# How do substitutions change a minibinder's fit to a GYD domain protein?

The starting design is a 73-residue minibinder that lays a strand and two helices against its target, a GYD domain-containing protein from Haloarculaceae.

Target: MGTYMALVDVRDTVQNVQKLASVWGDVRNEIHDLDGELLDAYAVLGEHDYLVLFEAPNREQALKMSLVVERRGLDMQTMEIIPVERFGELVEDF

Starting binder: SAEAEVVLRAGAGIFRVRWKKGAPEPRISDVEVEPLTPAGEEFAREFRAFLESLSPEQREKVLRAIEEAARAQ

Co-folded model of the target and the binder:
Amino acid sequence: MGTYMALVDVRDTVQNVQKLASVWGDVRNEIHDLDGELLDAYAVLGEHDYLVLFEAPNREQALKMSLVVERRGLDMQTMEIIPVERFGELVEDF
Amino acid sequence: SAEAEVVLRAGAGIFRVRWKKGAPEPRISDVEVEPLTPAGEEFAREFRAFLESLSPEQREKVLRAIEEAARAQ
Repeated sequence: MGTYMALVDVRDTVQNVQKLASVWGDVRNEIHDLDGELLDAYAVLGEHDYLVLFEAPNREQALKMSLVVERRGLDMQTMEIIPVERFGELVEDF
Repeated sequence: SAEAEVVLRAGAGIFRVRWKKGAPEPRISDVEVEPLTPAGEEFAREFRAFLESLSPEQREKVLRAIEEAARAQ
């Protein structure tokens, strides 16, 4: 089980607030169907529209989740959140 | 006041985010975003720009949520 973060842009095919709310509901369900969990979604004002946190069993499932979400009209740049301890001293000192 | 840090990975791009905990509205100058691989340089720059674009309140929320997600692993 790993934790992932995505920077999300809403594509122009999502044309109104009601459709956007439906898209997020679908996203949560599809992540759950792939054995993941949508932890949080933050609407942001900046270079992106949302920051999303989600769990997935592994990177392959996280990729599947990202691809499924993109079919709903959201462009995702997905990153893995890695505890510093897993990188040990290579992450702390170079 | 303790420091918090996480590592983010996008493919071969790896970068570290480090900040001071306890501040209710962390200034962007108190956040360090450091690439750990050459491929991580663009991602680090983009993530710092993203944090800069947030209000201080949203920035604190985002950083706390990321830390909590990392610690839950």

All structures and effects here come from computational prediction, not from measurement.

The binder's first strand pairs with a target strand, with backbone hydrogen bonds from Val7 to target Ile82 and from Arg9 to target Glu80. Between them, Leu8 rests on target Met5, Met79 and Ile81. The binder's helices cover more of the target's sheet with Phe47, Phe50, Val62 and Ile66. Each step modifies the incumbent, the best design so far.

## p.Arg9Lys

Binder Arg9 lies against target Ile82, near the like charge of target Arg59. Is p.Arg9Lys likely to reinforce the interaction?

No, the prediction leaves it as it is. Lysine keeps the backbone bond, the packing and the positive charge, which probably explains the tie. Arg9 stays.

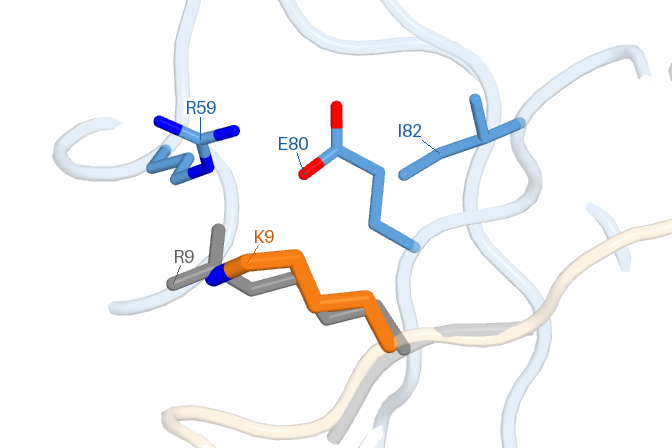
The p.Arg9Lys site, with the old side chain gray, the new one orange, and target Arg59, Glu80 and Ile82 blue. Only one of the repeated predictions is pictured each time, with dashes for its possible hydrogen bonds; some don't hold up in repeat predictions, and the text doesn't count them.

## p.Arg16Gln

Arg16, on the binder's second strand, has no lasting contact with the target. Would you expect p.Arg16Gln to destabilise the complex?

No, predicted stability stays about the same. Glutamine only grazes target Val84, suggesting that neither side chain contributes much. The incumbent stands.

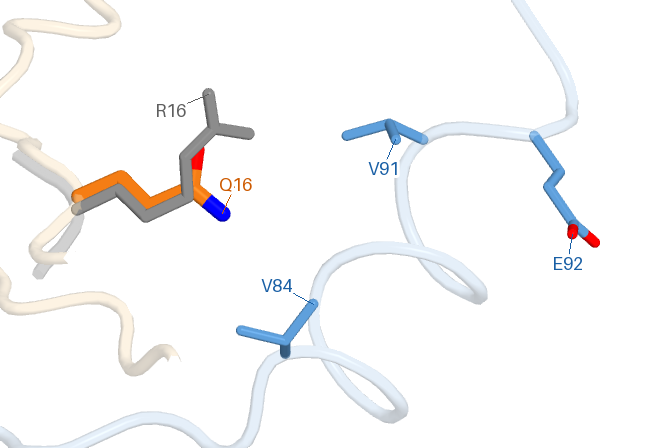
The p.Arg16Gln site with target Val84, Val91 and Glu92.

## p.Phe50Met/p.Ala69Gly/p.Gln73Phe

Phe50, in the binder's first helix, sits on target Leu7, His48 and Leu51. Ala69, in the second, brushes target Thr3 and Ile81. Terminal Gln73 meets target Thr3 and Pro83 and hydrogen-bonds to the Ile81 backbone. Will p.Phe50Met/p.Ala69Gly/p.Gln73Phe let the binder engage more strongly?

No, far less strongly in the prediction. Met50 loses target His48, Gly69 skims only target Thr3, and Phe73 lies on target Pro83 and Arg86 without the hydrogen bond. Thinner packing and a more flexible helix may both contribute.

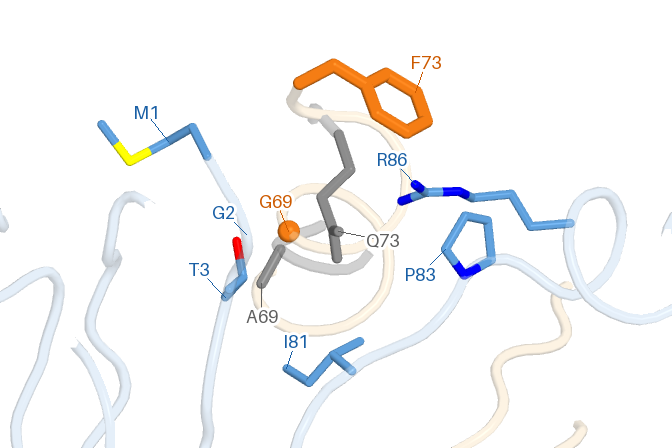
The p.Gln73Phe and p.Ala69Gly sites with target Thr3, Ile81, Pro83 and Arg86.

## p.Glu5Tyr

Glu5, early in the binder's first strand, leans on target Val84. Is the p.Glu5Tyr variant better, worse or tied?

Far worse, as computed, and the binder can no longer be placed reliably. The glutamate's charge or shape may matter, but its modest contact does not explain so large a loss.

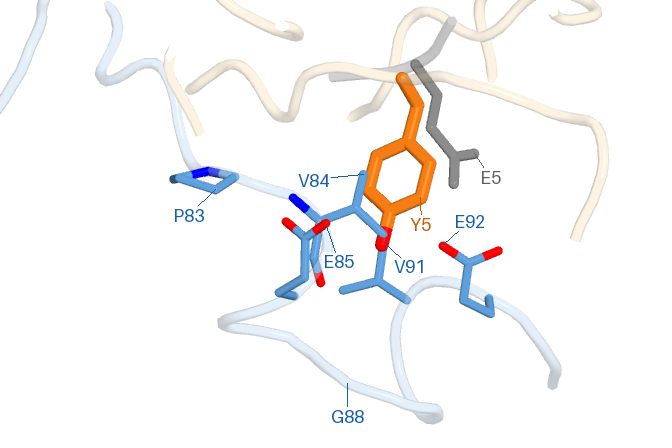
The p.Glu5Tyr variant laid onto the earlier pose, with target Pro83, Val84 and Glu85.

## p.Glu5Tyr/p.Phe47Tyr/p.Gln58Pro

Binder Glu5 touches target Val84, first-helix Phe47 covers target Met5, and second-helix Gln58 hydrogen-bonds to the backbone of target Ala43. After p.Glu5Tyr/p.Phe47Tyr/p.Gln58Pro, is binding more or less avid?

Far less avid, the model suggests. The binder adopts a different pose, with Tyr5 on target Met79, Tyr47 on target Val84, and Pro58 on target Val91 and Phe94. Tyr5 is already damaging alone, so the cost of the other substitutions is unclear.

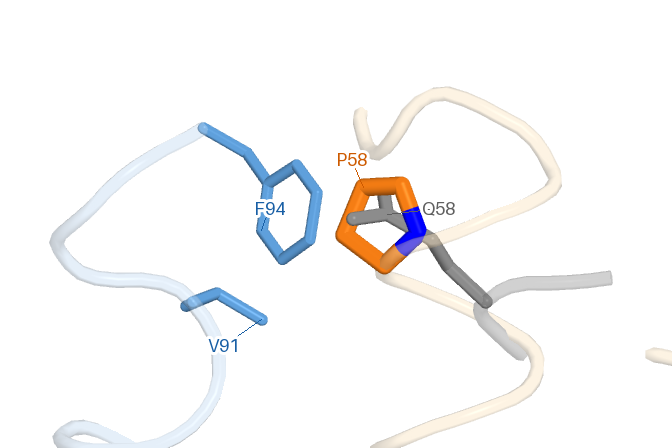
The p.Gln58Pro site with target Val91 and Phe94, the old binder laid onto the new pose.

## p.Ala49Arg

Ala49, in the binder's first helix, only just reaches target Glu47. Is p.Ala49Arg expected to increase affinity?

Yes, an increase is expected. Arginine lies against target Glu47, and its length and positive charge plausibly suit that acidic loop residue. This variant becomes the incumbent.

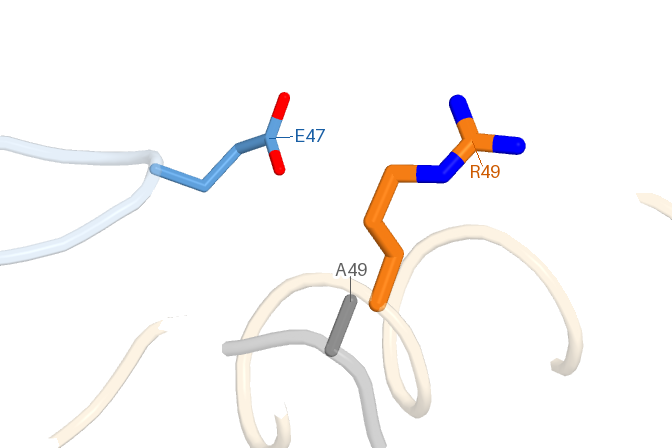
The p.Ala49Arg site with target Glu47.

## p.Val7Leu/p.Leu54Ile/p.Ala65Asp

Binder Val7 nestles among target Ile82, Val84 and Phe87. Leu54, between the helices, touches target Val44, and second-helix Ala65 meets target Tyr42. Is p.Val7Leu/p.Leu54Ile/p.Ala65Asp likely to reinforce the interaction?

Yes, reinforcement is predicted. Binder Leu7 keeps valine's partners and backbone bond, while Ile54 only skims the target loop from Val44 to Gly46. Asp65 hydrogen-bonds to target Tyr42 and contacts target Leu53, despite the like charge of target Asp40 nearby. The new bond or leucine's fuller packing could be responsible, but neither is tested alone. All three substitutions join Arg49 in the incumbent.

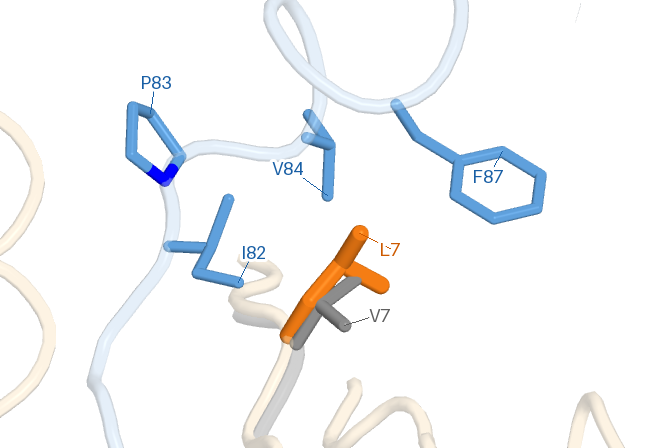
The p.Val7Leu site with target Ile82, Pro83, Val84 and Phe87.

## p.Glu5Arg/p.Val6Ile/p.Leu7Arg

Along the binder's first strand, Glu5 touches target Val84, Val6 grazes target Ile82 and Val84, and Leu7 covers both of these plus target Phe87. Would you expect p.Glu5Arg/p.Val6Ile/p.Leu7Arg to destabilise the complex?

Yes, the modelled complex is greatly destabilised. Arg5 still meets target Val84 and Ile6 remains peripheral, but Arg7 loses target Val84 and Phe87 while keeping its backbone bond. A charge probably suits this hydrophobic patch poorly, and losing Glu5 may add to the damage.

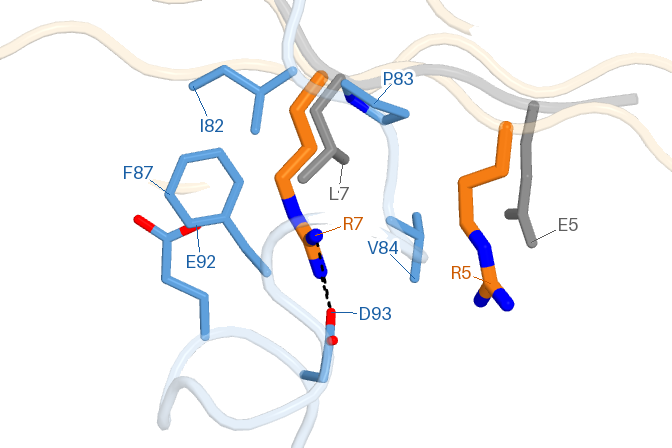
The p.Leu7Arg and p.Glu5Arg sites with target Ile82, Val84 and Phe87.

## p.Ala39Gly

Ala39, in the binder's first helix, makes no persistent target contact. Will p.Ala39Gly let the binder engage more strongly?

No, about as strongly, by prediction. Glycine also stays clear of the target. Binder Gln73 loses a hydrogen bond to target Arg86, which hints that this bond is dispensable. Ala39 is retained.

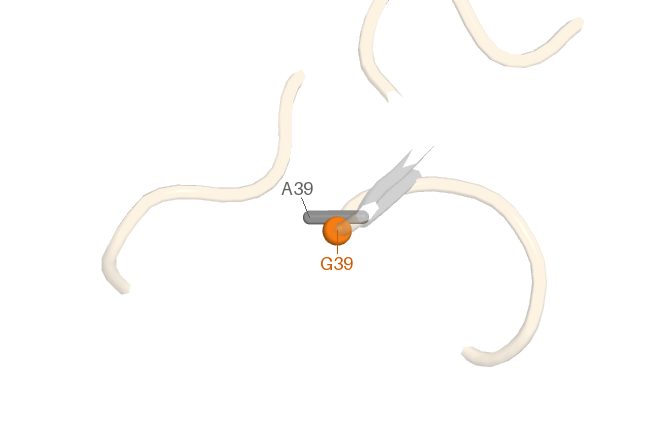
The p.Ala39Gly site, with no target residue near enough to draw.

## p.Ala12Lys

Ala12 sits in the loop between the binder's strands, without a regular partner on the target. Does p.Ala12Lys rate as better, worse or a tie?

Far worse, in the prediction. Lysine finds no partner either, but elsewhere binder Phe15, Leu36 and Ser53 lose target Met79, Phe87 and Gly46 respectively, while binder Phe43 and Phe47 gain target Met79. A changed loop may disturb the wider packing, though no direct contact explains the result.

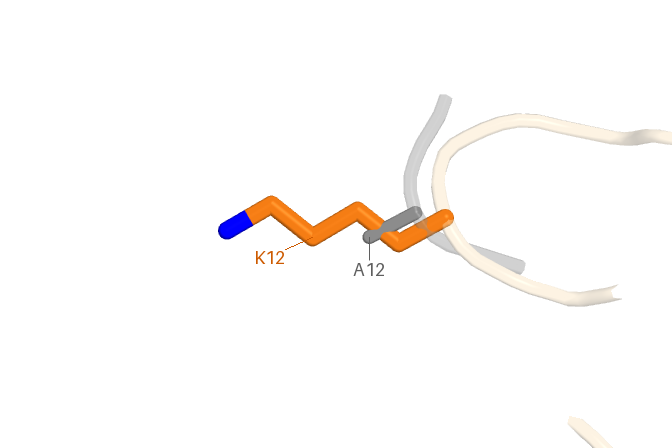
The p.Ala12Lys site, with no target residue near enough to draw.

## p.Leu8Phe/p.Ala10Gly/p.Phe47His

Binder Leu8 rests on target Met5, Met79 and Ile81. Ala10, on the same strand, brushes target Thr78 and Met79, and Phe47 covers target Met5. After p.Leu8Phe/p.Ala10Gly/p.Phe47His, does the binder hold on more or less avidly?

Far less avidly, the model indicates, and no dependable pose emerges. Phenylalanine may crowd the interface, glycine may loosen the strand, and histidine may be too polar for target Met5. These effects cannot be separated.

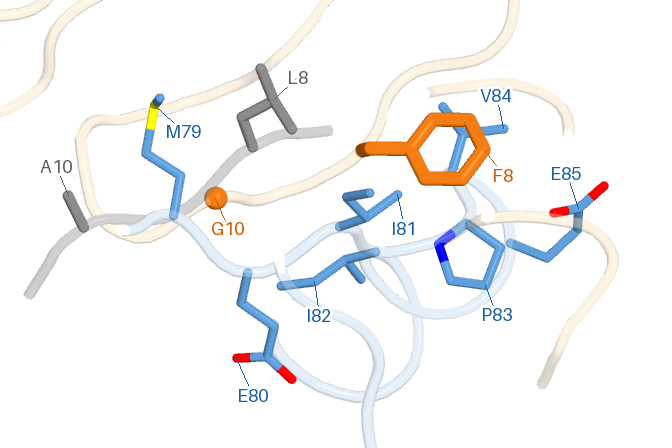
The p.Leu8Phe and p.Ala10Gly sites laid onto the earlier pose, with target Met79 through Glu85.

## p.Leu8Ile/p.Lys61Pro/p.Gln73Leu

Binder Leu8 spans target Met5, Met79 and Ile81, and second-helix Lys61 lies against target Tyr42. Gln73 hydrogen-bonds to the target's Arg86 and Ile81 backbone. Is p.Leu8Ile/p.Lys61Pro/p.Gln73Leu expected to raise affinity?

No, a large decrease is expected. Ile8 loses target Ile81, Pro61 scarcely reaches target Tyr42, and Leu73 trades the hydrogen bonds for contact with target Gly2. A weaker hold around target Ile81 and a proline-strained helix are plausible causes.

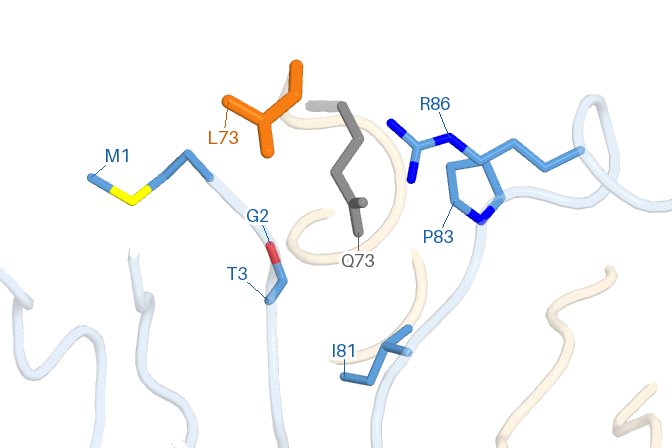
The p.Gln73Leu site with target Gly2, Ile81 and Arg86.

## p.Glu46Ser

Glu46, in the binder's first helix, hydrogen-bonds to target Gln77 in the starting design but only grazes it in the incumbent. Is p.Glu46Ser likely to reinforce the interaction?

No, the computed interaction is about the same. Serine makes equally light contact, so there is apparently little to lose here. Glu46 stays.

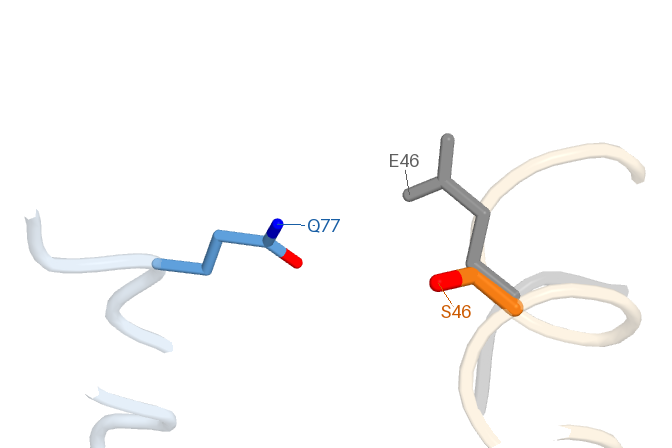
The p.Glu46Ser site with target Gln77.

## p.Glu5Arg/p.Arg9Phe/p.Gln58Glu

Binder Glu5 meets target Val84. In the incumbent, Arg9 forms a salt bridge with target Glu80 and contacts target Arg59 and Ile82. Gln58 touches target Val44 and hydrogen-bonds to the backbone of target Ala43 and Leu45. Would you expect p.Glu5Arg/p.Arg9Phe/p.Gln58Glu to destabilise the complex?

Yes, severe destabilisation is predicted, and the binder's placement becomes uncertain. Phenylalanine cannot form the salt bridge, and glutamate lacks glutamine's hydrogen-bond donor. Either change might compound the loss of Glu5.

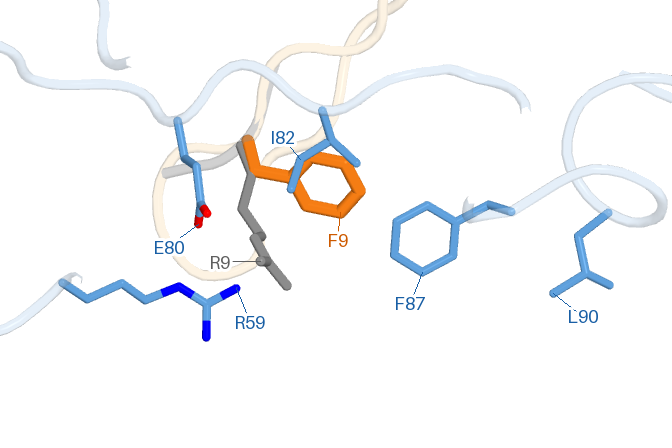
The p.Arg9Phe site with target Arg59, Glu80 and Ile82.

## p.Arg9Ala/p.Phe47Arg/p.Arg49Tyr

Binder Arg9 and Arg49 form salt bridges with target Glu80 and Glu47 respectively, while binder Phe47 covers target Met5. Will p.Arg9Ala/p.Phe47Arg/p.Arg49Tyr strengthen engagement?

No, predicted engagement is far weaker, with no trustworthy pose. Removing those bridges while putting a charge against a hydrophobic surface is a likely combined cause.

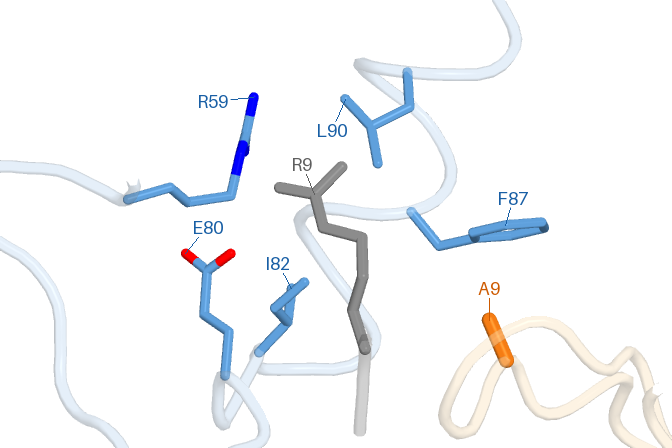
The p.Arg9Ala site laid onto the earlier pose, with target Arg59, Glu80 and Ile82.

## p.Glu5Trp/p.Lys61Leu/p.Asp65Gly

Binder Glu5 touches target Val84, and Lys61 lies on target Tyr42. Asp65 hydrogen-bonds to that tyrosine and meets target Leu53. Is p.Glu5Trp/p.Lys61Leu/p.Asp65Gly better, worse or level?

Worse, as modelled. Trp5 covers target Val84 and Phe87, while binder Leu7 loses target Val84. Leu61 keeps target Tyr42, but Gly65 drops the hydrogen bond. That loss, a more flexible helix or competition around target Val84 could outweigh the new aromatic contact.

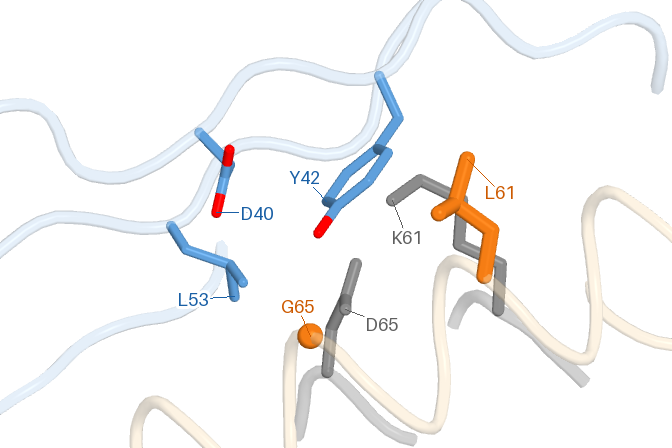
The p.Asp65Gly and p.Lys61Leu sites with target Asp40, Tyr42 and Leu53.

## p.Arg9Pro/p.Arg49Leu/p.Asp65Phe

Binder Arg9 holds target Glu80 through both backbone and side chain, Arg49 pairs with target Glu47, and Asp65 bonds to target Tyr42. After p.Arg9Pro/p.Arg49Leu/p.Asp65Phe, is binding more or less avid?

Far less avid, according to the prediction, which settles on no reliable arrangement. Proline lacks the backbone NH used in strand pairing, and none of the new side chains can supply the old polar links, so several losses probably add up.

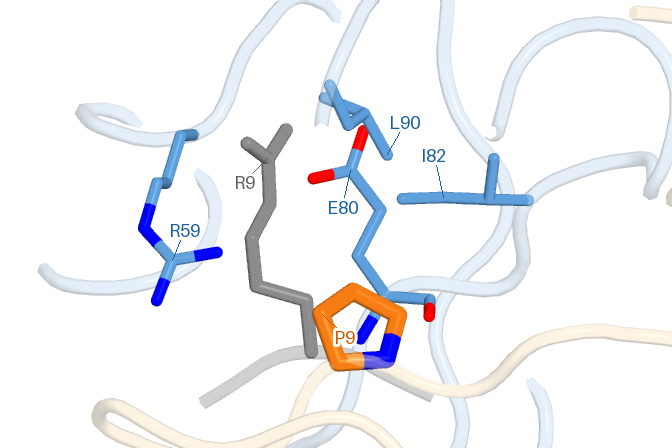
The p.Arg9Pro site with target Arg59, Glu80, Ile82 and Leu90.

## p.Leu8Ala/p.Arg9Gln/p.Asp65Glu

Binder Leu8 sits on target Met5, Met79 and Ile81, Arg9 pairs with target Glu80, and Asp65 bonds to target Tyr42. Is p.Leu8Ala/p.Arg9Gln/p.Asp65Glu expected to increase affinity?

No, a steep drop is expected. Ala8 only skims the target, and Gln9 keeps the backbone bond without the salt bridge or packing. Glu65 preserves aspartate's contacts, so the strand substitutions seem the likelier cause, although neither is isolated.

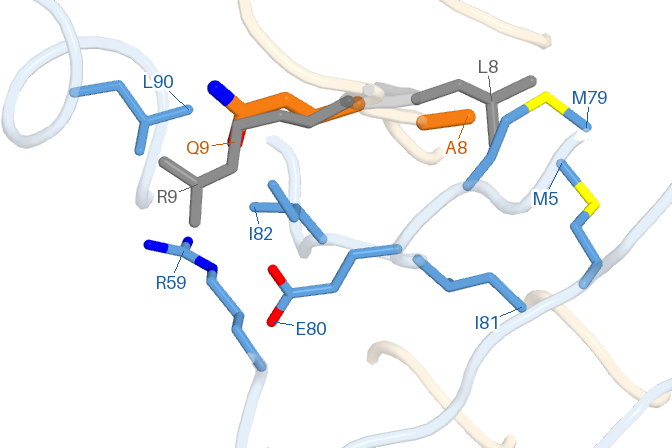
The p.Arg9Gln and p.Leu8Ala sites with target Met5, Met79, Glu80, Ile81 and Ile82.

## Which design comes out on top?

The best design carries p.Val7Leu/p.Ala49Arg/p.Leu54Ile/p.Ala65Asp. It is predicted to be far better than the start, and its interface is modelled with confidence.

Final binder: SAEAEVLLRAGAGIFRVRWKKGAPEPRISDVEVEPLTPAGEEFAREFRRFLESISPEQREKVLRDIEEAARAQ

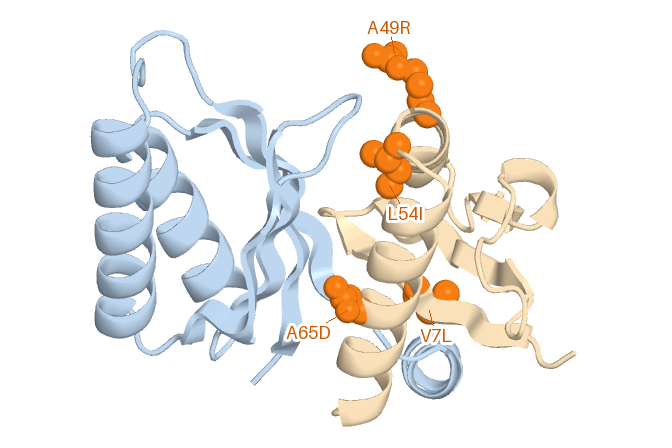
The whole final complex, with the target pale blue, the binder pale orange, and side chains that differ from the start as orange spheres.

## What does this target want from a binder?

The predictions favor a binder strand paired with the target's backbone at Glu80 and Ile82, supported by aliphatic side chains. Leucine at binder position 7 covers target Ile82, Val84 and Phe87, and leucine at 8 covers target Met5, Met79 and Ile81. The binder's aromatic Phe47 and Phe50 extend this cover over target Met5, Leu7 and Leu51.

Around that core, they favor matched polar groups on the binder: a long positive side chain at 9 near target Glu80, arginine at 49 for target Glu47, a hydrogen-bonding residue such as aspartate at 65 for target Tyr42, and glutamines at 58 and 73 for the target's backbone. Only Arg49 shows a gain on its own, and most other preferences are inferred from grouped substitutions.

Binder positions 16, 39 and 46 tolerate the changes tried. The predictions favor keeping Glu5 and Ala12, for reasons the contacts leave unclear. They argue against charge in the hydrophobic core, reshaping Leu8, removing the salt bridges, and putting proline or glycine where the binder's strand and second helix meet the target.